# Fitting an antibody to the helix and loops of a DUF3168 protein

A surface made largely of small side chains and exposed backbone gives an antibody little to grip. The binder must lie close against shallow nonpolar patches, offer hydrogen bonds to the backbone it covers, and accommodate the arginines at the edges. That is the problem at this site on a DUF3168 domain-containing protein from Sphingomonadales, whose sequence here may represent a single domain.

Target sequence: MSAMALQAALVTALSARLGTMVSGIFDGPPVRAAFPYVSIGGWASGDWSHKTGRGREHRLAVTIWDDGGRPGRLHGLMAEAEAAIEGIGEIAGAELASIAFVRSRIIRDADGPWAGIIEYRVRVAG

The starting antibody Fv: VH: DVQLQESGPSLVKPSQTLSLTCSVTGDVGTIHNVSWIRKFPGNRLEYMGYVFYDGYAGYNPSLKSRISITRDTSKNQYYLDLNSVTTEDTATYYCANLNGGYWGQGTLVTVSA VL: DIVLTQSPATLSVTPGNSVSLSCRASQSVSTFLHWYQQKSHESPRLLIKFASESLSGIPSRFSGSGSGTDFTLSINSVETEDFGMYFCQQSYSQPVTFGGGTKLEIK

This is the structural model for those sequences.
Amino acid sequence: MSAMALQAALVTALSARLGTMVSGIFDGPPVRAAFPYVSIGGWASGDWSHKTGRGREHRLAVTIWDDGGRPGRLHGLMAEAEAAIEGIGEIAGAELASIAFVRSRIIRDADGPWAGIIEYRVRVAG
Amino acid sequence: DVQLQESGPSLVKPSQTLSLTCSVTGDVGTIHNVSWIRKFPGNRLEYMGYVFYDGYAGYNPSLKSRISITRDTSKNQYYLDLNSVTTEDTATYYCANLNGGYWGQGTLVTVSA
Amino acid sequence: DIVLTQSPATLSVTPGNSVSLSCRASQSVSTFLHWYQQKSHESPRLLIKFASESLSGIPSRFSGSGSGTDFTLSINSVETEDFGMYFCQQSYSQPVTFGGGTKLEIK
């Protein structure tokens, strides 16, 4: 419920800021997308109740995938993605309590593409 | 390989809506967005906007009140609607997947009374 | 909007010689700058993406360099099939913009 609304807000914010910089913004891994691209995943949701009401906590990752021998372009794309996510002011059907950066990292599996992984914790009330 | 092809009218009267279709064939699973670009007489290129596979569209602010870009994923077709055209909208119109470097052949649309 | 200024507007060259085409952006576009060739009655053909990335099927005589505001497309040993228009395009800032073009013609 609030996870679907959060997903929509993420896609909107990321598209508005990165839409011409990437080949797509996907819910999960796409089939054969051109680099660079963005995927949203790693969802975990839990109860975040406080004394003034009930809430939900969503943990998620936004991953930017890029190719090449160096991750230089990826750093810039990750900064743009962070700005987009942190600029989200509202989520349909829920009161946004916080969006908190958890960590980011850049990894590469074997000789595969580079992955820039940005983790957030989002808390909503209502 | 991916092929894009524009279709629609070559002549539109002022104040009408220009409607074009982009048909995508070949390895369509690699195409996740389509852009529309137009080339004016004199070789000036103008980016009009794009639509992602999920339906999100972004538009050039200069056209925002007049433009709509949509798609039908079951047909692998993408659509451009440009409202209230004038003679200044006379151009060759292209659809493209810019990330892959795939462009349609282009279609000349003339706006004339 | 980011303005891309290409120079020269026209470049006359004898086949076999090498040339460089310039694209300057009114503000930084990082490496999000792409080069196209367009011959008469043809659609644009992507030559170089992200300033310097080569593409399959594009002759190795085409290369790109630059970042930020100053970009160069180089053609080593121009061939007769290379004549036509060349455009740069940025994808860093919305809306996407194109340069005015450089015409490469036979001397």

None of these antibodies has been made or assayed, and all structures and effects on binding are computed. Binder residues carry HC for heavy chain or LC for light chain, and residues without a prefix belong to the target. Numbering runs sequentially along each chain. Each candidate is built from, and compared with, the reference, meaning the best design so far.

At the outset, CDR-H2 and CDR-L3 lie along the target helix from T12 to M21. CDR-H1 reaches the loop around R32, while CDR-L1 and CDR-L2 meet R73 on another helix.

## The helical face and the R32 loop

The first candidate combines HC Y50F, HC D54F, HC Y56R and LC F32V, and predicted binding is sharply reduced. In the reference, HC Y50 hydrogen-bonds to the S15 backbone, HC Y56 rests against T12 and S15, HC D54 grazes V11, and LC F32 covers M21, R73 and L77. The mutations remove a hydroxyl, add a ring at the edge, put a charge on the helix and shrink a nonpolar contact. No reliable placement emerges for the complex, and the blame cannot be divided.

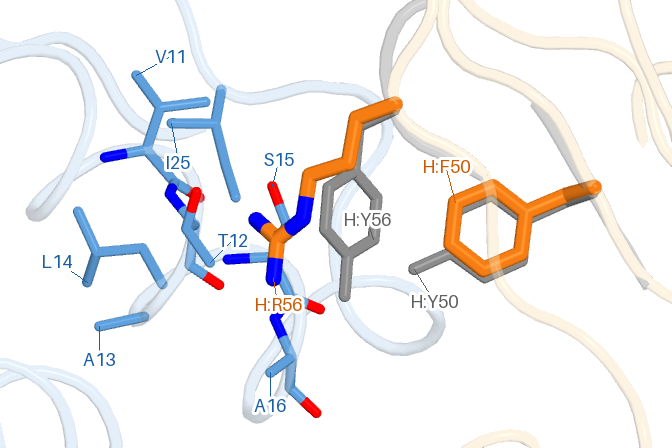
HC Y56R and HC Y50F are overlaid on the reference pose near T12, S15 and A16, with old side chains gray, new ones orange and target residues blue. Only one of the repeated predictions is pictured each time, with dashes for its possible hydrogen bonds; some don't hold up in repeat predictions, and the text doesn't count them.

HC D27G, HC T30S, HC H32Y and HC N99L together also come out far behind in the prediction. HC D27 ordinarily forms a salt bridge with R32, and HC T30 leans on the same arginine. HC H32 touches F26 and A33 and bonds to the V31 backbone, while HC N99 sits against S23. Glycine cannot keep the salt bridge, which may matter, but the candidate's position is too uncertain to read new contacts.

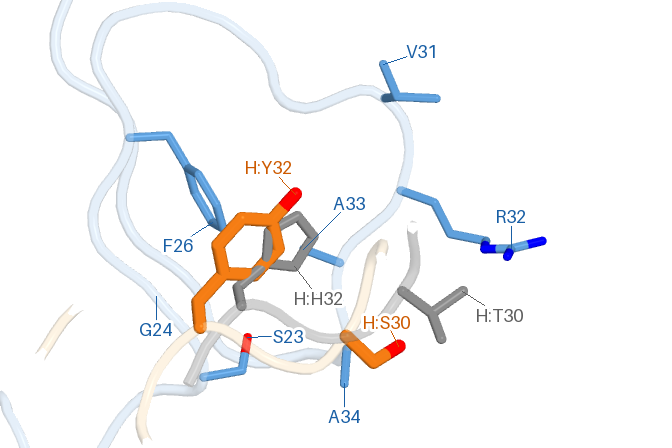
HC H32Y and HC T30S are shown with target F26, V31, R32 and A33.

The single mutation HC G29I is predicted to boost binding. Glycine in this CDR-H1 position only skims V31 and R32, whereas isoleucine settles against V31. Two branched hydrocarbon side chains can shield each other from water, which probably explains the gain. This candidate becomes the reference.

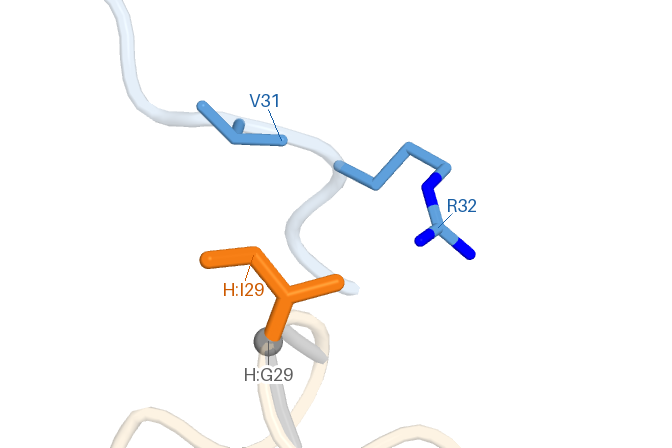
HC G29I is shown beside target V31 and R32.

## The M21 patch and the helix-strand junction

LC F32D is predicted to be very harmful. The phenylalanine spans M21, L77 and R73, and with aspartate there the complex has no dependable arrangement. An acid might seem a natural partner for arginine, but most of this patch is hydrocarbon, including the arginine's stem. Losing the ring and bringing a charge against that surface is the likely cost.

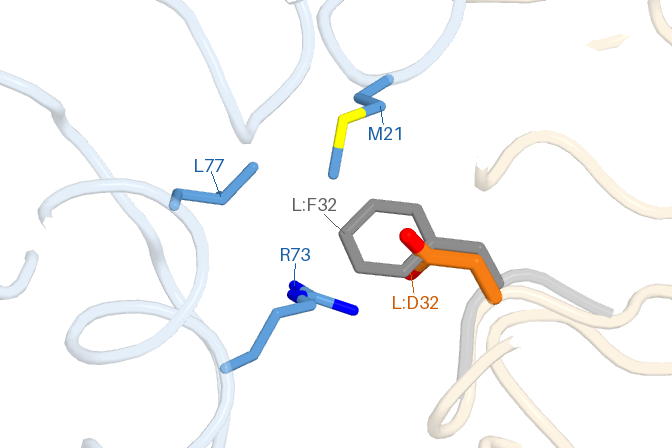
LC F32D is overlaid on the reference pose beside target M21, R73 and L77.

With HC D54Q, predicted binding is essentially unchanged. The CDR-H2 aspartate has only glancing contact with V11 and I25, while the longer glutamine hydrogen-bonds to the I25 backbone. Meanwhile, HC H32 loses its bond to V31. A new hydrogen bond need not bring a net gain, since both partners must first give up water. The reference keeps its aspartate.

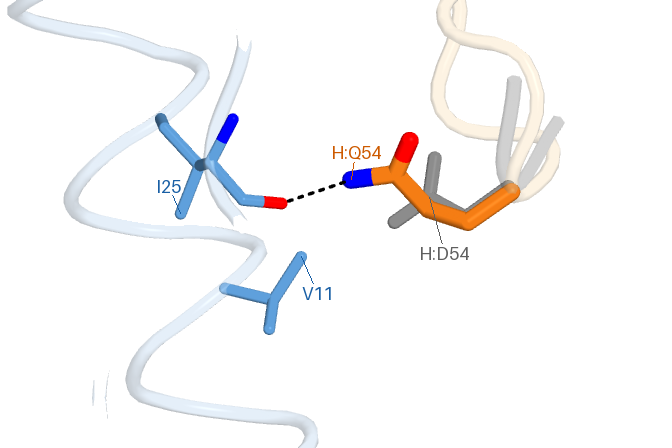
HC D54Q is shown with target V11 and I25.

A candidate carrying HC Y50F, HC Y56G, LC F32Y and LC Y92F falls well behind in the prediction. HC F50 still lies against G19 and T20 but cannot bond to S15, and HC G56 gives up the ring's coverage of T12 and S15. LC Y32 keeps M21 and R73 but loses L77. LC F92 keeps M21 but lacks the hydrogen bond that the reference tyrosine makes to E80. Each position sheds something, so the losses may add up.

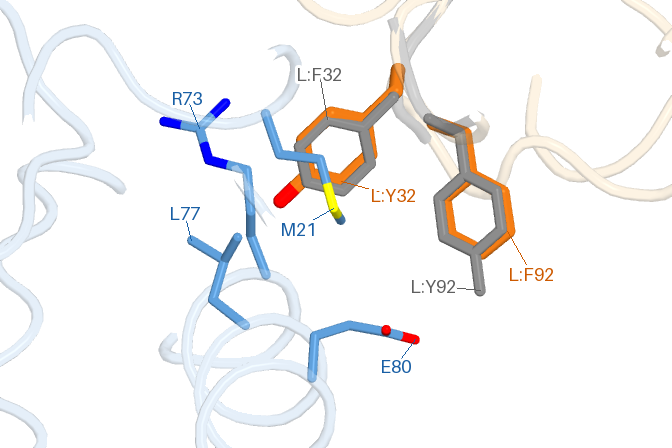
LC F32Y and LC Y92F are shown with target M21, R73, L77 and E80.

## Around A16 and T20

HC G58R is predicted to diminish binding. The glycine has no consistent target contact, while arginine reaches A16. HC Y53 also gains contact with F26 and LC S91 with T20, although the HC H32 bond to V31 disappears. These contacts do not clearly explain the decline. Possibly a large charged group is costly beside an alanine that offers it no partner.

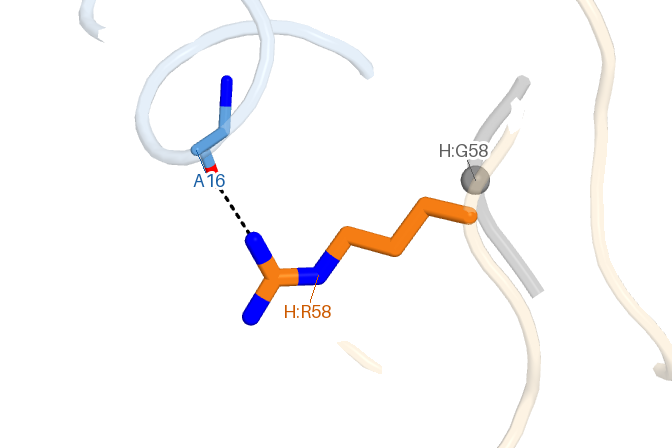
HC G58R is shown next to target A16.

Predicted binding is likewise reduced by LC Q94F. This CDR-L3 glutamine touches T20 and hydrogen-bonds to the A16 backbone, and phenylalanine preserves only the T20 contact. HC Y56 gains A16 and LC S91 gains T20, while HC H32 again releases V31. The likeliest reading is that extra nonpolar contact does not replace a polar partner for the backbone at the end of the helix.

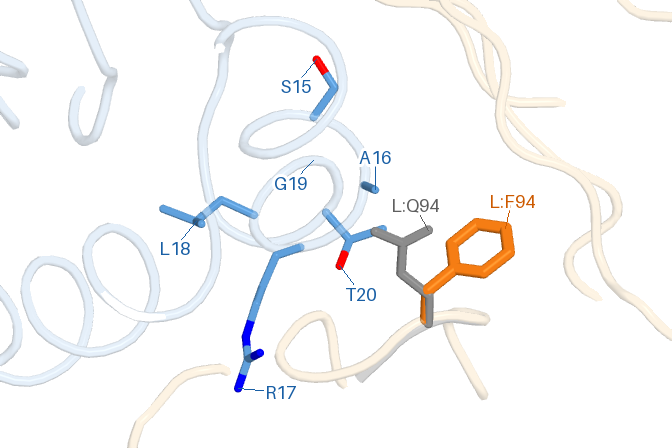
LC Q94F is shown along the target stretch from S15 to T20.

## Rings beside the target strand

HC H32W comes out behind in the prediction. Like histidine, tryptophan lies against F26 and A33, but its hydrogen bond goes to the backbone of R32 instead of V31. With such similar contacts the cause is unclear, though the larger ring may fit less comfortably.

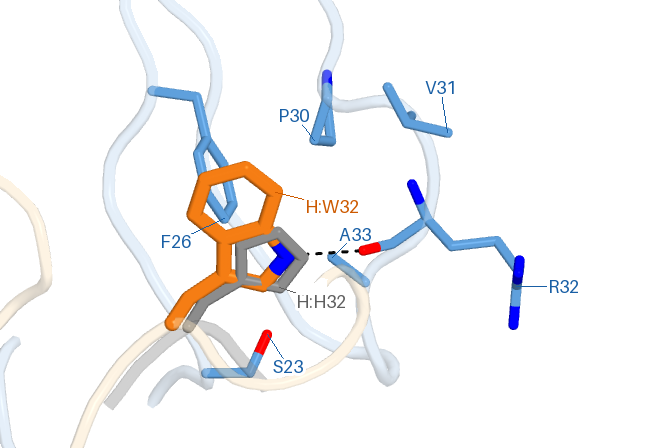
HC H32W is shown among target F26, V31, R32 and A33.

The prediction for HC F52K is a severe loss of binding. Phenylalanine lies over G19 and G24, where the absence of side chains lets it approach the backbone. The lysine candidate cannot be placed with confidence. A long, positively charged side chain plausibly suits this close, uncharged surface poorly, but that says little about neutral replacements.

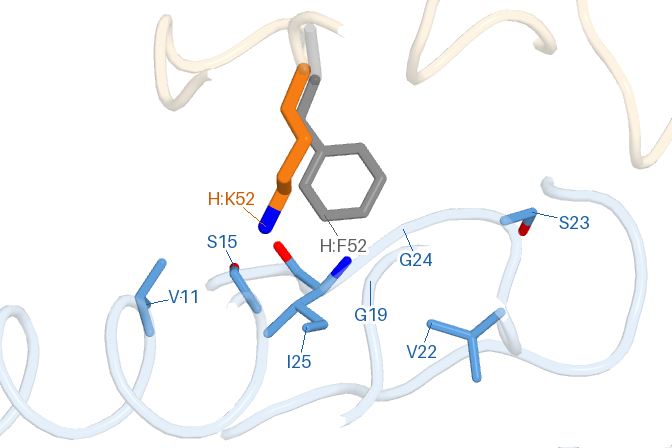
HC F52K is overlaid on the reference pose near target S15, G19, G24 and I25.

## CDR-L3 and the wider rim

LC S91P is predicted to be harmful. Proline retains the serine's backbone hydrogen bond to T20 and adds side-chain contact with T20 and M21. HC Y56 gains A16, LC Y92 presses against E80, and the HC H32 bond to V31 is lost. The added contact leaves the result unexplained, although proline's rigid ring could strain CDR-L3.

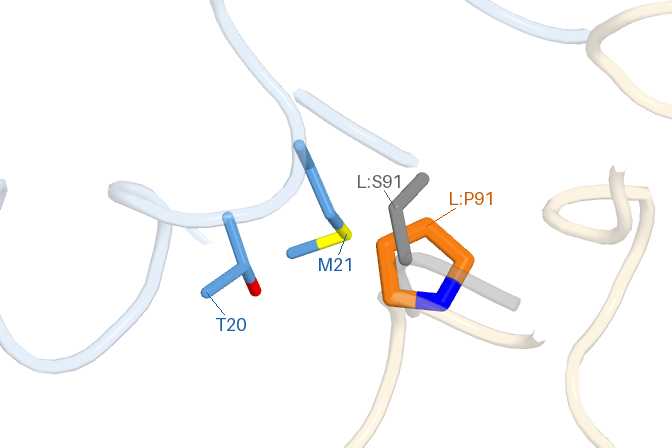
LC S91P is shown with target T20 and M21.

Combining HC D27S, HC N33I, HC Y56T and LC F50L is predicted to diminish binding greatly. Serine cannot replace the salt bridge to R32, and isoleucine has no polar group to match the HC N33 bond to the S23 backbone. The other mutations remove rings from T12 and S15 and from P36 and R73. No trustworthy complex results, and no single mutation can be held responsible.

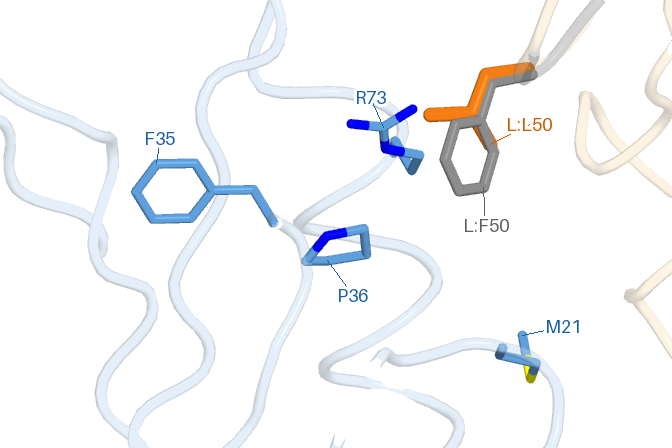
LC F50L is overlaid on the reference pose beside target M21, F35, P36 and R73.

## The CDR-H2 loop and its surroundings

HC D27Y, HC F52N, HC D54Y and LC F32M as a set come out far behind in the prediction. They remove the acid paired with R32, the ring over G19 and G24, and the ring on the M21 patch, while adding bulk near V11 and I25. The binding geometry is unresolved, so what each new side chain does remains unknown.

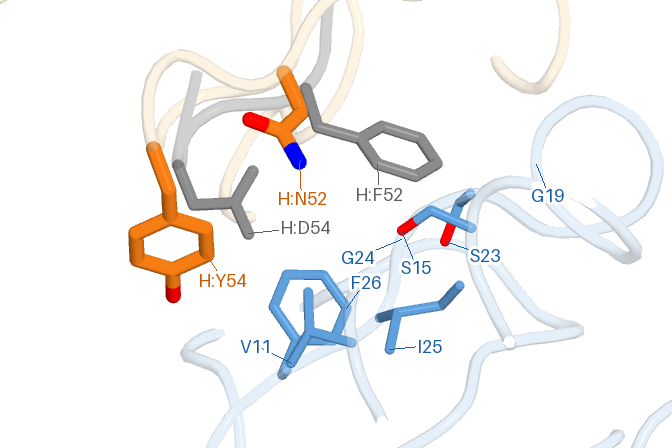
HC F52N and HC D54Y are overlaid on the reference pose near target V11, S15, G19, G24 and I25.

With HC F52N, HC Y53Q, HC D54Q and HC G100L, predicted binding is improved, and this candidate becomes the reference. HC N52 trades the ring's contact with G19 and G24 for a hydrogen bond to S15. HC Q54 goes beyond the aspartate's light touch, resting on V11 and bonding to the I25 backbone. HC position 53 has no steady contact before or after, and HC L100 just brushes A34, where glycine had no lasting contact. Elsewhere, HC Y56 gains A16 and HC N99 bonds to the V22 backbone.

The neutral amides may suit this polar groove jointly, but HC D54Q alone made no difference and the other mutations were never isolated. HC F52N also occurs in the preceding candidate, a reminder that a poor combination does not condemn each member. The HC H32 bond to V31 is lost here too, so its loss is a weak explanation for earlier declines.

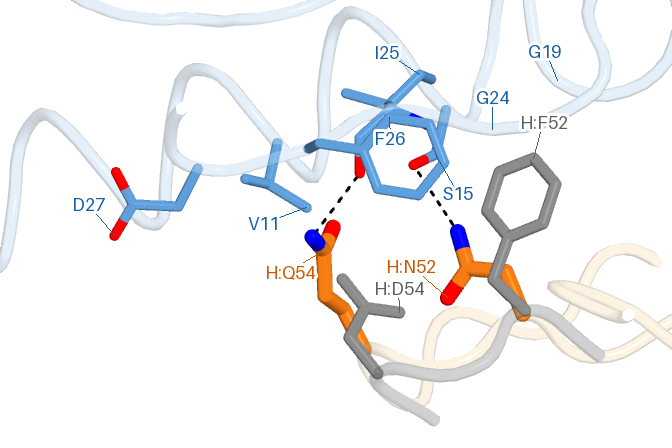
HC F52N and HC D54Q are shown with target V11, S15, G19, G24 and I25.

## What this target wants

That last candidate is the best overall. It carries HC G29I, HC F52N, HC Y53Q, HC D54Q and HC G100L, has a confidently modelled interface, and is predicted to bind far better than the start.

Its sequence: VH: DVQLQESGPSLVKPSQTLSLTCSVTGDVITIHNVSWIRKFPGNRLEYMGYVNQQGYAGYNPSLKSRISITRDTSKNQYYLDLNSVTTEDTATYYCANLNLGYWGQGTLVTVSA VL: DIVLTQSPATLSVTPGNSVSLSCRASQSVSTFLHWYQQKSHESPRLLIKFASESLSGIPSRFSGSGSGTDFTLSINSVETEDFGMYFCQQSYSQPVTFGGGTKLEIK

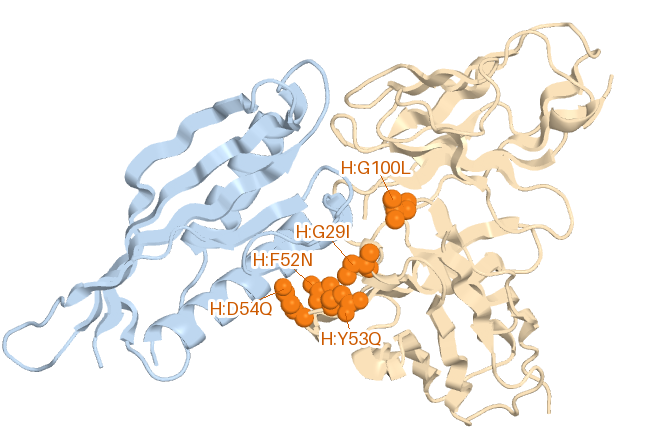
The final complex is shown with the target pale blue, the binder pale orange and side chains that differ from the start as orange spheres.

The predictions favor nonpolar side chains on the target's hydrocarbon patches: isoleucine at HC 29 against V31, and phenylalanine at LC 32 across M21, R73 and L77. Along the helix and neighboring backbone they favor neutral hydrogen-bonding groups. These include LC Q94, HC Y50 and HC N33 and, as part of a combination, HC N52 and HC Q54. Histidine is preferred to tryptophan at HC 32.

The best design also keeps HC D27 paired with R32, LC E53 paired with R73, HC Y56 on the helix and LC F50 against P36, although none was changed on its own. The predictions argue against aspartate at LC 32, lysine at HC 52, arginine at HC 58, proline at LC 91 and phenylalanine at LC 94. Added contact alone is a poor guide here, and the modelled interface prefers side chains whose size and polarity match the surface they cover.